# Mutating a nanobody against the putative regulatory protein HXX08_05620

The target is the putative regulatory protein HXX08_05620 from a Chloroflexota bacterium.

Target sequence: MKTSAGNEPQEGEINQPALYRNTPRLPDPEFVSVGFGGQVAMNRVLALLTPDTAPVRRLLHDARDKGLLIDATYGRKTRAVLVLDTGHVLAAALTPDTITGRYQQKQSR

Starting nanobody, numbered sequentially along the chain: DVQLVESGGGLVQPGGSLRLSCAASESTFSNYPMAWYRQGPGEQRELVAVITVSGFSLYADSVKGRFTISRDNAKNMVYLLMSNLRPEDTAVYYCNRLHSDPWGQGTQVTVSS

Predicted starting complex, target first:
Amino acid sequence: MKTSAGNEPQEGEINQPALYRNTPRLPDPEFVSVGFGGQVAMNRVLALLTPDTAPVRRLLHDARDKGLLIDATYGRKTRAVLVLDTGHVLAAALTPDTITGRYQQKQSR
Amino acid sequence: DVQLVESGGGLVQPGGSLRLSCAASESTFSNYPMAWYRQGPGEQRELVAVITVSGFSLYADSVKGRFTISRDNAKNMVYLLMSNLRPEDTAVYYCNRLHSDPWGQGTQVTVSS
């Protein structure tokens, strides 16, 4: 397998996925429902994505192949993809907006 | 203990490019997401880019479209290609696993206006 060390790849496109968090410290754990009784510790979430682009769908495929997929959809359509700082990828049947809304409400207490 | 050695920093003019390298000593390097952080003078260290175990990359908004993170698991190396550099990119750059201590010495990037 070749690395890209010798040539400058064209990977600097504006459309690269953004970090959900770029804070220097990990906040305290807060668990948020991702549906069907499942919860995720939001302090472990790097990105909260929709599976509507080819790179995100490839991320899901690769995670499944490597045994890193946490499938929390229970057979329903995947509507959110959470990238975790452990290297795992979580698939959820709730939308990113729904998950974000639940997390933001907990933080306002 | 994991040792992390950052290199490739230097003095560069605005609009210039640098390629940072990170050598990791841990034999299980490929099992972890890896990240670049930076810390400017008097600032808190901030996360700049992350690359997952499978090679998916994520970026802080301030560097999207200009920086590219990559990894070579066979060589236990992580890289940060920085393009179109700005004075506000001036910082000491560190690589590490996420949320891990200890830190390496970092590599200084200075973009002179």
């Amino acid at each position: 397998m070749k690395t890209s060390a010798g040539n400058e790849p064209q990977e600097g496109e504006i459309n690269q996925p953004a970090l959900y968090r770029n804070t220097p410290r990990l906040p305290d754990p807060e668990f948020v429902s991702v549906g069907f009784g499942g919860q995720v510790a939001m302090n472990r979430v790097l990105a909260l994505l929709t599976p509507d682009t080819a790179p995100v769908r490839r991320l899901l495929h690769d995670a499944r192949d490597k045994g890193l997929l946490i499938d929390a959809t229970y057979g329903r359509k995947t509507r959110a993809v959470l990238v975790l700082d452990t290297g795992h990828v979580l698939a959820a049947a709730l939308t990113p907006d729904t998950i974000t809304g639940r997390y933001q409400q907990k933080q306002s207490r | 203990d994991v040792q992390l050695v950052e290199s490739g920093g230097g003095l560069v003019q605005p609009g210039g490019s640098l390629r940072l390298s990170c050598a990791a000593s841990e034999s299980t390097f490929s099992n972890y997401p890896m990240a670049w952080y930076r810390q400017g003078p008097g600032e808190q260290r901030e996360l700049v880019a992350v690359i997952t175990v499978s090679g998916f990359s994520l970026y802080a908004d301030s560097v999207k479209g200009r920086f590219t993170i990559s990894r070579d698991n066979a060589k236990n190396m992580v890289y940060l290609l920085m393009s179109n550099l700005r004075p506000e990119d001036t910082a000491v750059y560190y690589c590490n696993r996420l949320h891990s201590d200890p830190w390496g010495q970092g590599t200084q990037v200075t973009v002179s206006s």

All structures and mutational effects described here come from computation, not from experiment.

## Round 1: F56N

F56N, in the binder's CDR2, makes predicted affinity much lower. In the starting design, which is the first incumbent, F56 lies against target P17, L49, P55 and L59, a nonpolar patch formed by a loop, a strand and a helix. The variant cannot be placed reliably on the target. A small, polar amide is probably a poor substitute for an aromatic ring on this surface.

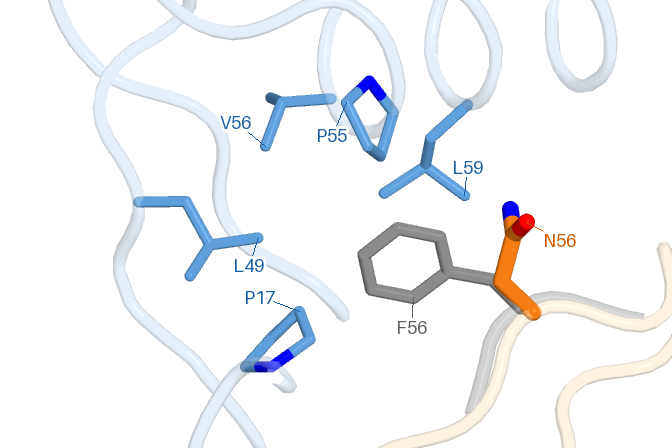
F56N laid onto the earlier pose, with the old side chain in gray, the new one in orange and target P17, L49, P55, V56 and L59 in blue. Each close-up shows one of several predicted models, with close polar atoms joined by dashes; the text goes by what most predictions agree on, which may be fewer bonds.

## Round 2: S57N

Predicted affinity is lower with S57N, at the next position in CDR2. Binder S57 only grazes target P17, and the asparagine variant has no dependable binding geometry. So marginal a contact does not explain the decline.

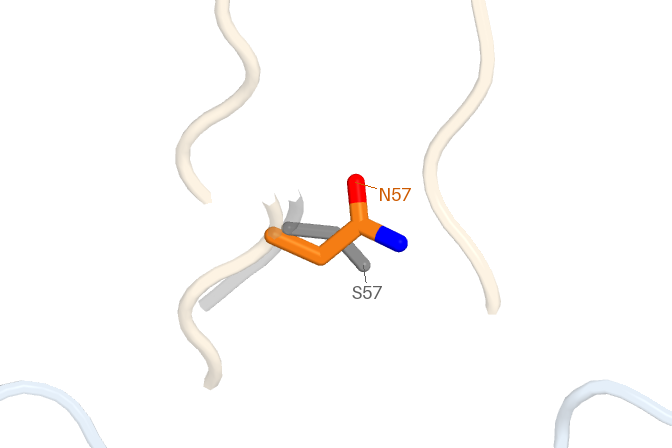
S57N laid onto the earlier pose, with no target residue near enough to be drawn.

## Round 3: H99W

The CDR3 mutation H99W gives much lower predicted affinity. Binder H99 rests against target L26 and D85 and forms a hydrogen bond with D85. With tryptophan, the placement of the nanobody becomes uncertain. The indole can also donate a hydrogen bond, but its bulk may prevent it from meeting the aspartate as the compact imidazole does.

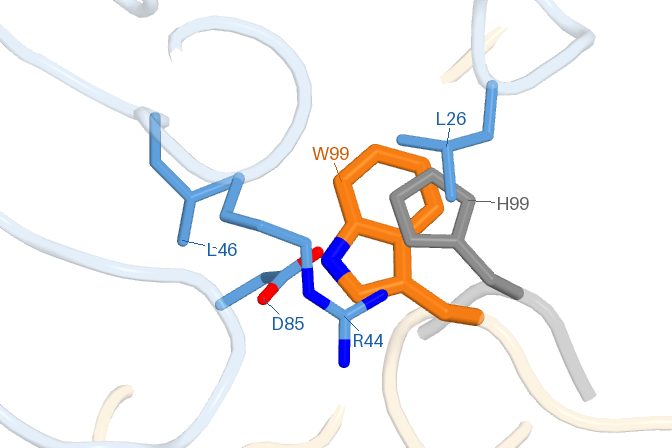
H99W laid onto the earlier pose, beside target L26, R44, L46 and D85.

## Round 4: L98N

With L98N, also in CDR3, predicted affinity is much lower. Binder L98 contacts the strand residue L46 and the loop residue D85 of the target, whereas the variant yields no trustworthy complex. Asparagine has a similar shape but is polar, which suggests that nonpolar contact with target L46 is part of what leucine contributes.

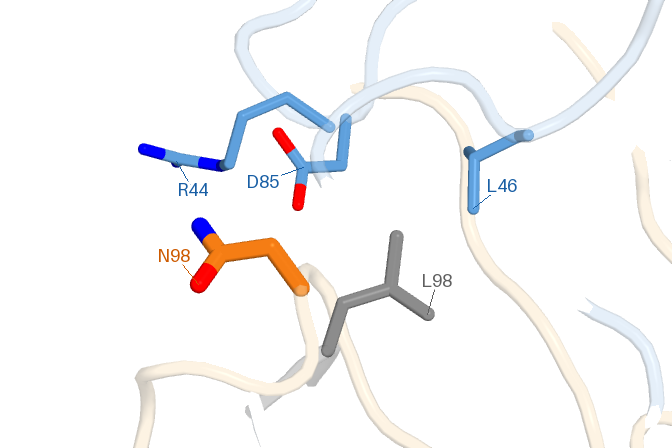
L98N with target R44, L46 and D85.

## Round 5: L98R

L98R leaves predicted affinity lower than the incumbent's. Arginine could in principle pair with target D85, but the variant has no well-defined pose to support such a salt bridge. Both the amide and the charged side chain fare worse than leucine, consistent with a preference for a hydrophobic residue next to target L46.

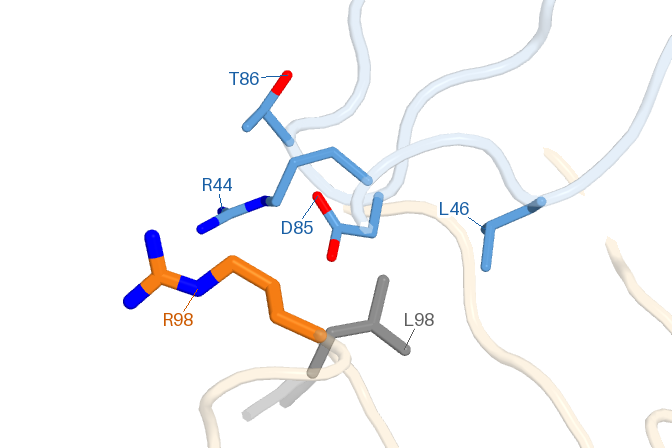
L98R with target R44, L46, D85 and T86.

## Round 6: S54W

Predicted affinity is lower for S54W in CDR2. Binder S54 touches K66 on a target helix, and the tryptophan variant does not settle into a reliable arrangement. The large ring system may be too bulky for this position against the helix.

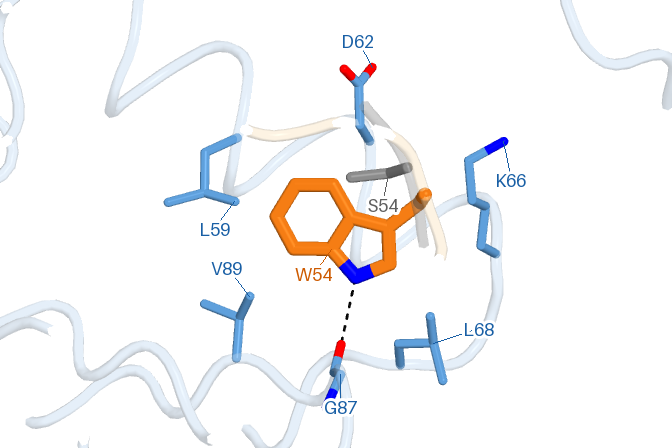
S54W with target L59, D62, K66, L68, G87 and V89.

## Round 7: H99Y

H99Y, in CDR3, results in lower predicted affinity. How the variant sits on the target is unclear, so no counterpart can be identified for histidine's contact with target L26 or its hydrogen bond to D85. Tyrosine, like tryptophan, is larger than histidine and holds its donor group in a different place. The site appears to need a particular size and geometry, beyond an aromatic ring alone.

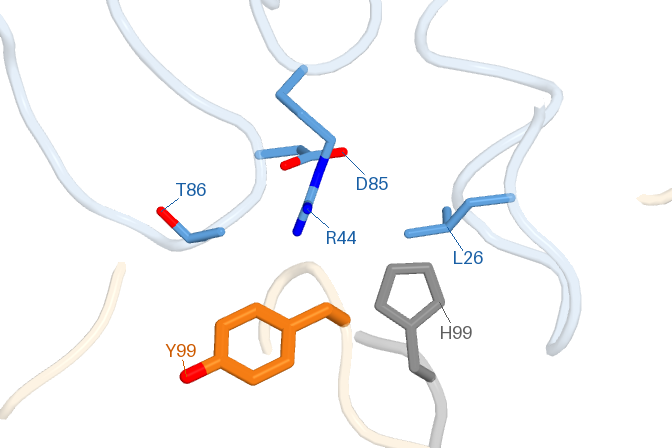
H99Y with target L26, R44, D85 and T86.

## Round 8: S57G

With S57G in CDR2, predicted affinity is higher, and the variant becomes the incumbent. Binder residue 57 makes only glancing contact with target P17 both before and after, so its own contacts do not account for the gain. Glycine allows backbone angles that other residues disfavor, and it may help the flanking binder residues F56 and L58 to seat themselves. That reading also fits the decline with asparagine.

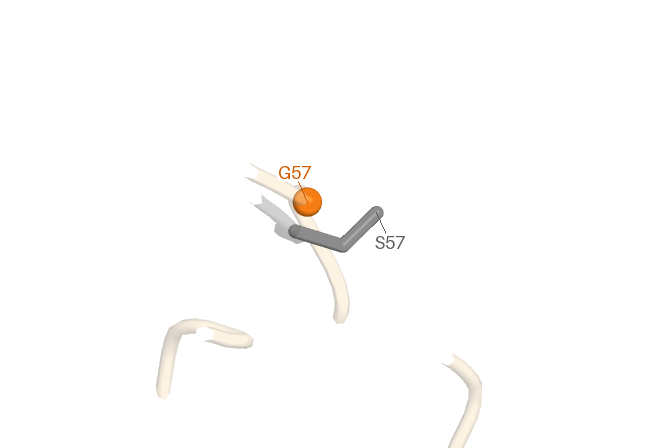
S57G, with no target residue within drawing distance.

## Round 9: P33T and G57Q

Together, P33T in CDR1 and G57Q in CDR2 make predicted affinity much lower. Binder P33 lies against target T86 and G87, whereas threonine keeps only a faint contact with G87. Glutamine at 57 skims target P17, as glycine does. Elsewhere, binder L98 loses its contact with target L46, and binder H99 gains a hydrogen bond to the backbone of target P24.

Reduced packing in CDR1 and the loss of glycine's flexibility are both plausible causes, and this round cannot separate them.

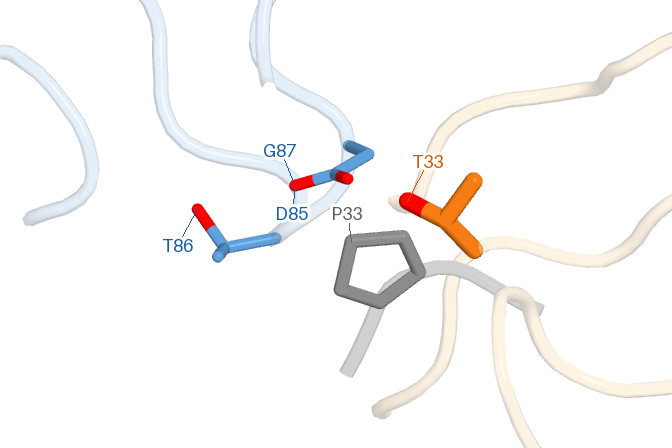
P33T with target D85, T86 and G87.

## Round 10: F56N

F56N, now in the S57G background, again gives much lower predicted affinity. In this incumbent, the binder's phenylalanine contacts target V56 as well as P17, L49, P55 and L59. The asparagine variant once more lacks a credible pose. The same result in two backgrounds supports the view that this patch needs a large hydrophobic side chain.

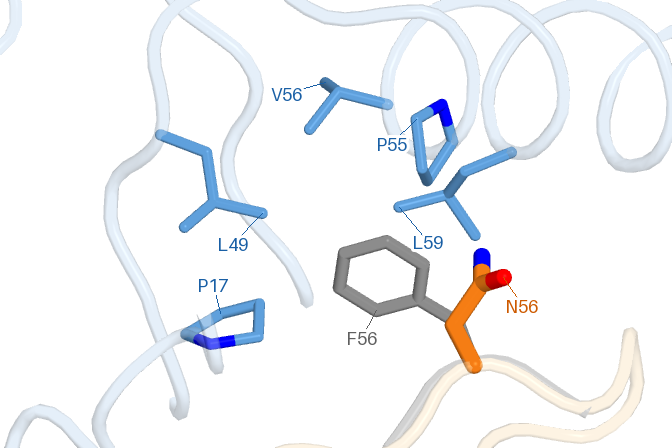
F56N laid onto the earlier pose, among target P17, L49, P55, V56 and L59.

## Round 11: S54T and L98R

Predicted affinity is lower when S54T in CDR2 is combined with L98R in CDR3, and the nanobody binds in a different modelled orientation. The incumbent's S54 touches target D62, and threonine reaches both D62 and K66. Binder R98 gives up leucine's contacts with target L46 and D85. It instead forms a backbone hydrogen bond with target R25 and lies near the like charge of target R44.

Repulsion and lost packing could explain the decline, in line with the result for L98R alone. The separate effect of S54T is unknown.

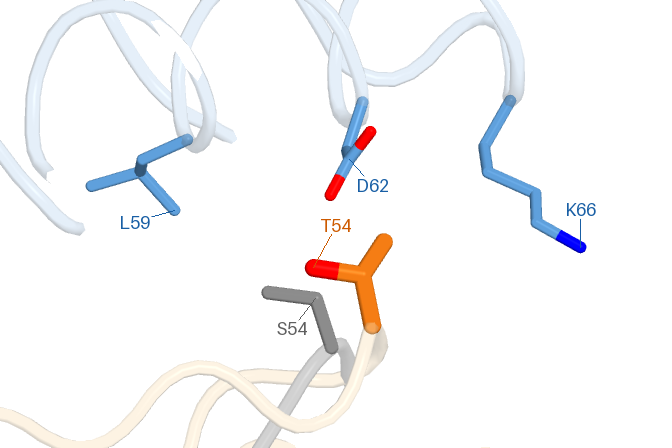
S54T with target L59, D62 and K66.

## Round 12: L58P

For L58P in CDR2, predicted affinity is much lower. Binder L58 sits among target P17 and L19, from a loop, and L46, A47 and V83, from the strands. No convincing complex emerges with proline. Its short ring probably cannot fill this hydrophobic site, and it may also distort the backbone next to binder Y59, which forms main-chain hydrogen bonds with target P17 and L19.

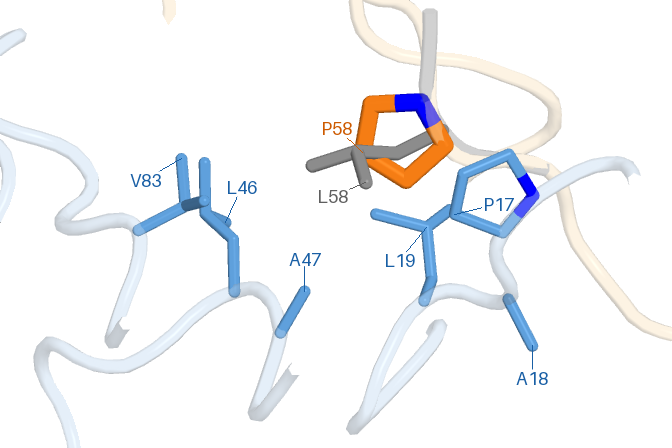
L58P laid onto the earlier pose, among target P17, A18, L19, L46, A47 and V83.

## Round 13: Y59V

Y59V, in CDR2, gives higher predicted affinity and joins S57G in the incumbent. Valine preserves the tyrosine's contact with target Q16 and its backbone-to-backbone hydrogen bonds with target P17 and L19, so these do not require the aromatic ring.

The surrounding contacts shift. Target Q16 trades hydrogen bonds with the backbone of binder G65 and F67 for one with the backbone of I69, and it now touches binder T68. Target L46 gains contact with binder V50 and loses it with L98. Valine favors an extended backbone and takes up less room, so it may support the main-chain pairing while letting Q16 settle against the framework.

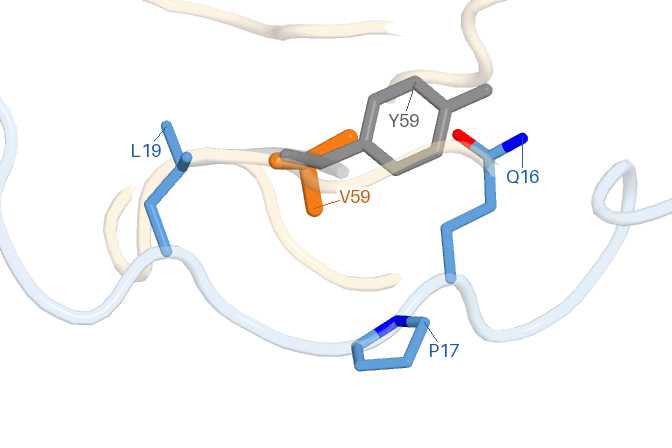
Y59V with target Q16, P17 and L19.

## Round 14: S54V and G55S

The CDR2 pair S54V and G55S brings higher predicted affinity, and both mutations are carried forward. Binder V54 contacts target D62 and K66, where serine touches only D62. Binder G55 brushes target E11, and S55 has no persistent partner. Contacts also return between binder P33 and target T86, and between binder L98 and target L46.

Valine may be the right size to lie against the aliphatic parts of the two charged side chains, without the bulk of tryptophan. Serine at 55 could equally act through the shape of the loop, and neither mutation is tested alone.

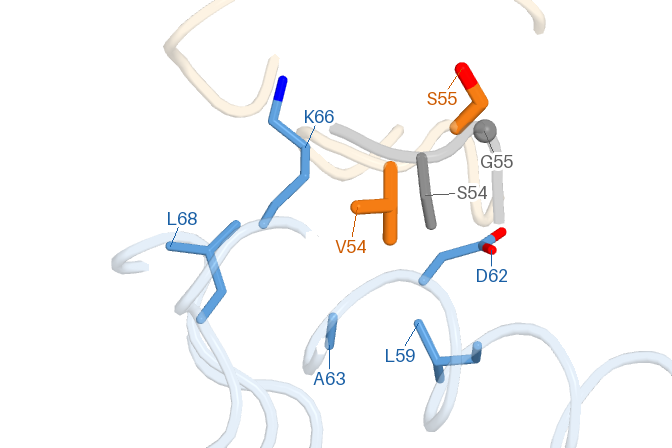
S54V and G55S with target L59, D62, A63, K66 and L68.

## Round 15: V53L and V59Y

Combining V53L with the reversion V59Y, both in CDR2, makes predicted affinity lower. Binder V53 contacts target K66 and L68, while leucine keeps L68 and exchanges K66 for G87. Tyrosine at 59 retains the main-chain hydrogen bonds with target P17 and L19 but loses the contact with Q16. The bond from the backbone of binder I69 to target Q16 also disappears, and binder E46 gains a hydrogen bond to target N22.

The decline agrees with the earlier preference for valine at 59, although V53L may contribute.

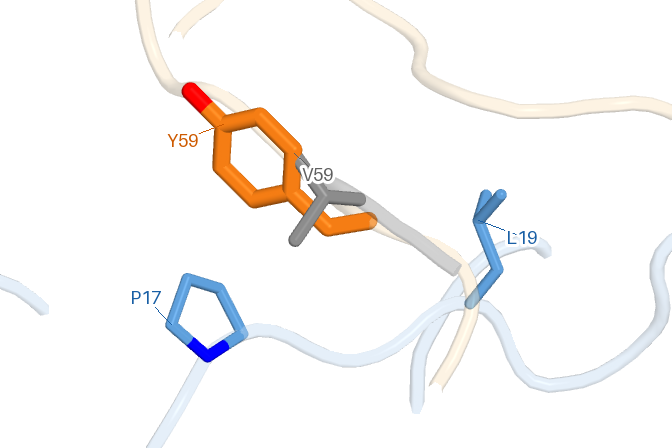
V59Y with target P17 and L19, the old binder laid onto the new pose.

## Round 16: F56M and L58S

Predicted affinity is much lower with F56M and L58S together in CDR2. The incumbent's F56 covers target P17, L49, P55, V56 and L59, and its L58 covers target P17, L19, L46, A47 and V83. The double mutant has no reliable placement. Methionine is hydrophobic but lacks a rigid, flat ring, and serine is small and polar. Both sites probably lose packing, but their shares of the decline cannot be assigned.

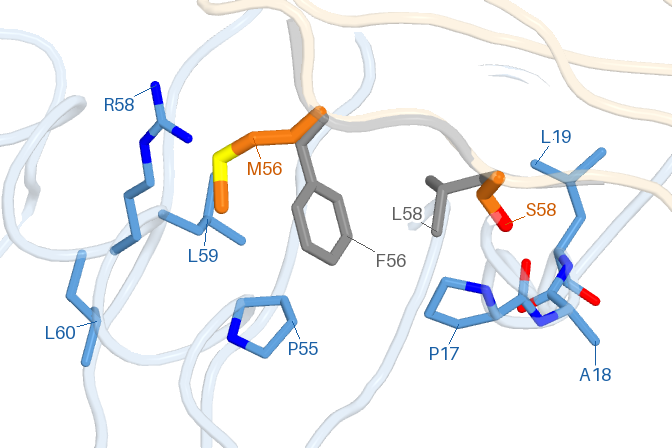
L58S and F56M laid onto the earlier pose, near target P17, A18, L19, P55, R58, L59 and L60.

## Final design and target preferences

The best design is the incumbent from round 14, carrying S54V, G55S, S57G and Y59V. Its predicted affinity is much higher than that of the starting nanobody, and its interface is modelled with confidence.

Final sequence: DVQLVESGGGLVQPGGSLRLSCAASESTFSNYPMAWYRQGPGEQRELVAVITVVSFGLVADSVKGRFTISRDNAKNMVYLLMSNLRPEDTAVYYCNRLHSDPWGQGTQVTVSS

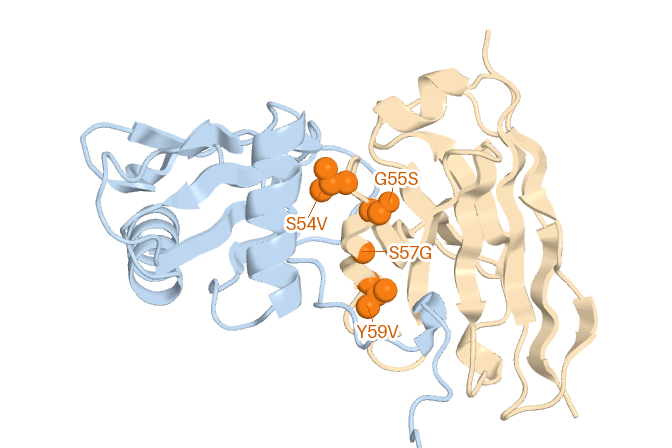
The final complex, with the target in pale blue, the binder in pale orange and the side chains that differ from the start as orange spheres.

The predictions favor an interface centered on two hydrophobic CDR2 residues: binder F56 against target P17, L49, P55, V56 and L59, and binder L58 against target P17, L19, L46, A47 and V83. Glycine is the preferred residue between them. Valine is favored at binder 59, where the backbone pairs with target P17 and L19 and the nearby framework meets target Q16.

In CDR3, the predictions favor leucine at 98, against target L46 and D85, and histidine at 99, touching target L26 and hydrogen-bonding to D85. Binder P33 beside target T86 and G87, V53 beside target K66 and L68, and V54 beside target D62 and K66 are also favored, as is S55, though only on evidence from paired mutations.

The predictions argue against a small polar residue at binder 56, proline at 58, polar or positively charged residues at 98, larger aromatic rings at 99 and tryptophan at 54. Every predicted gain comes from small residues placed around F56 and L58 while those two stay intact.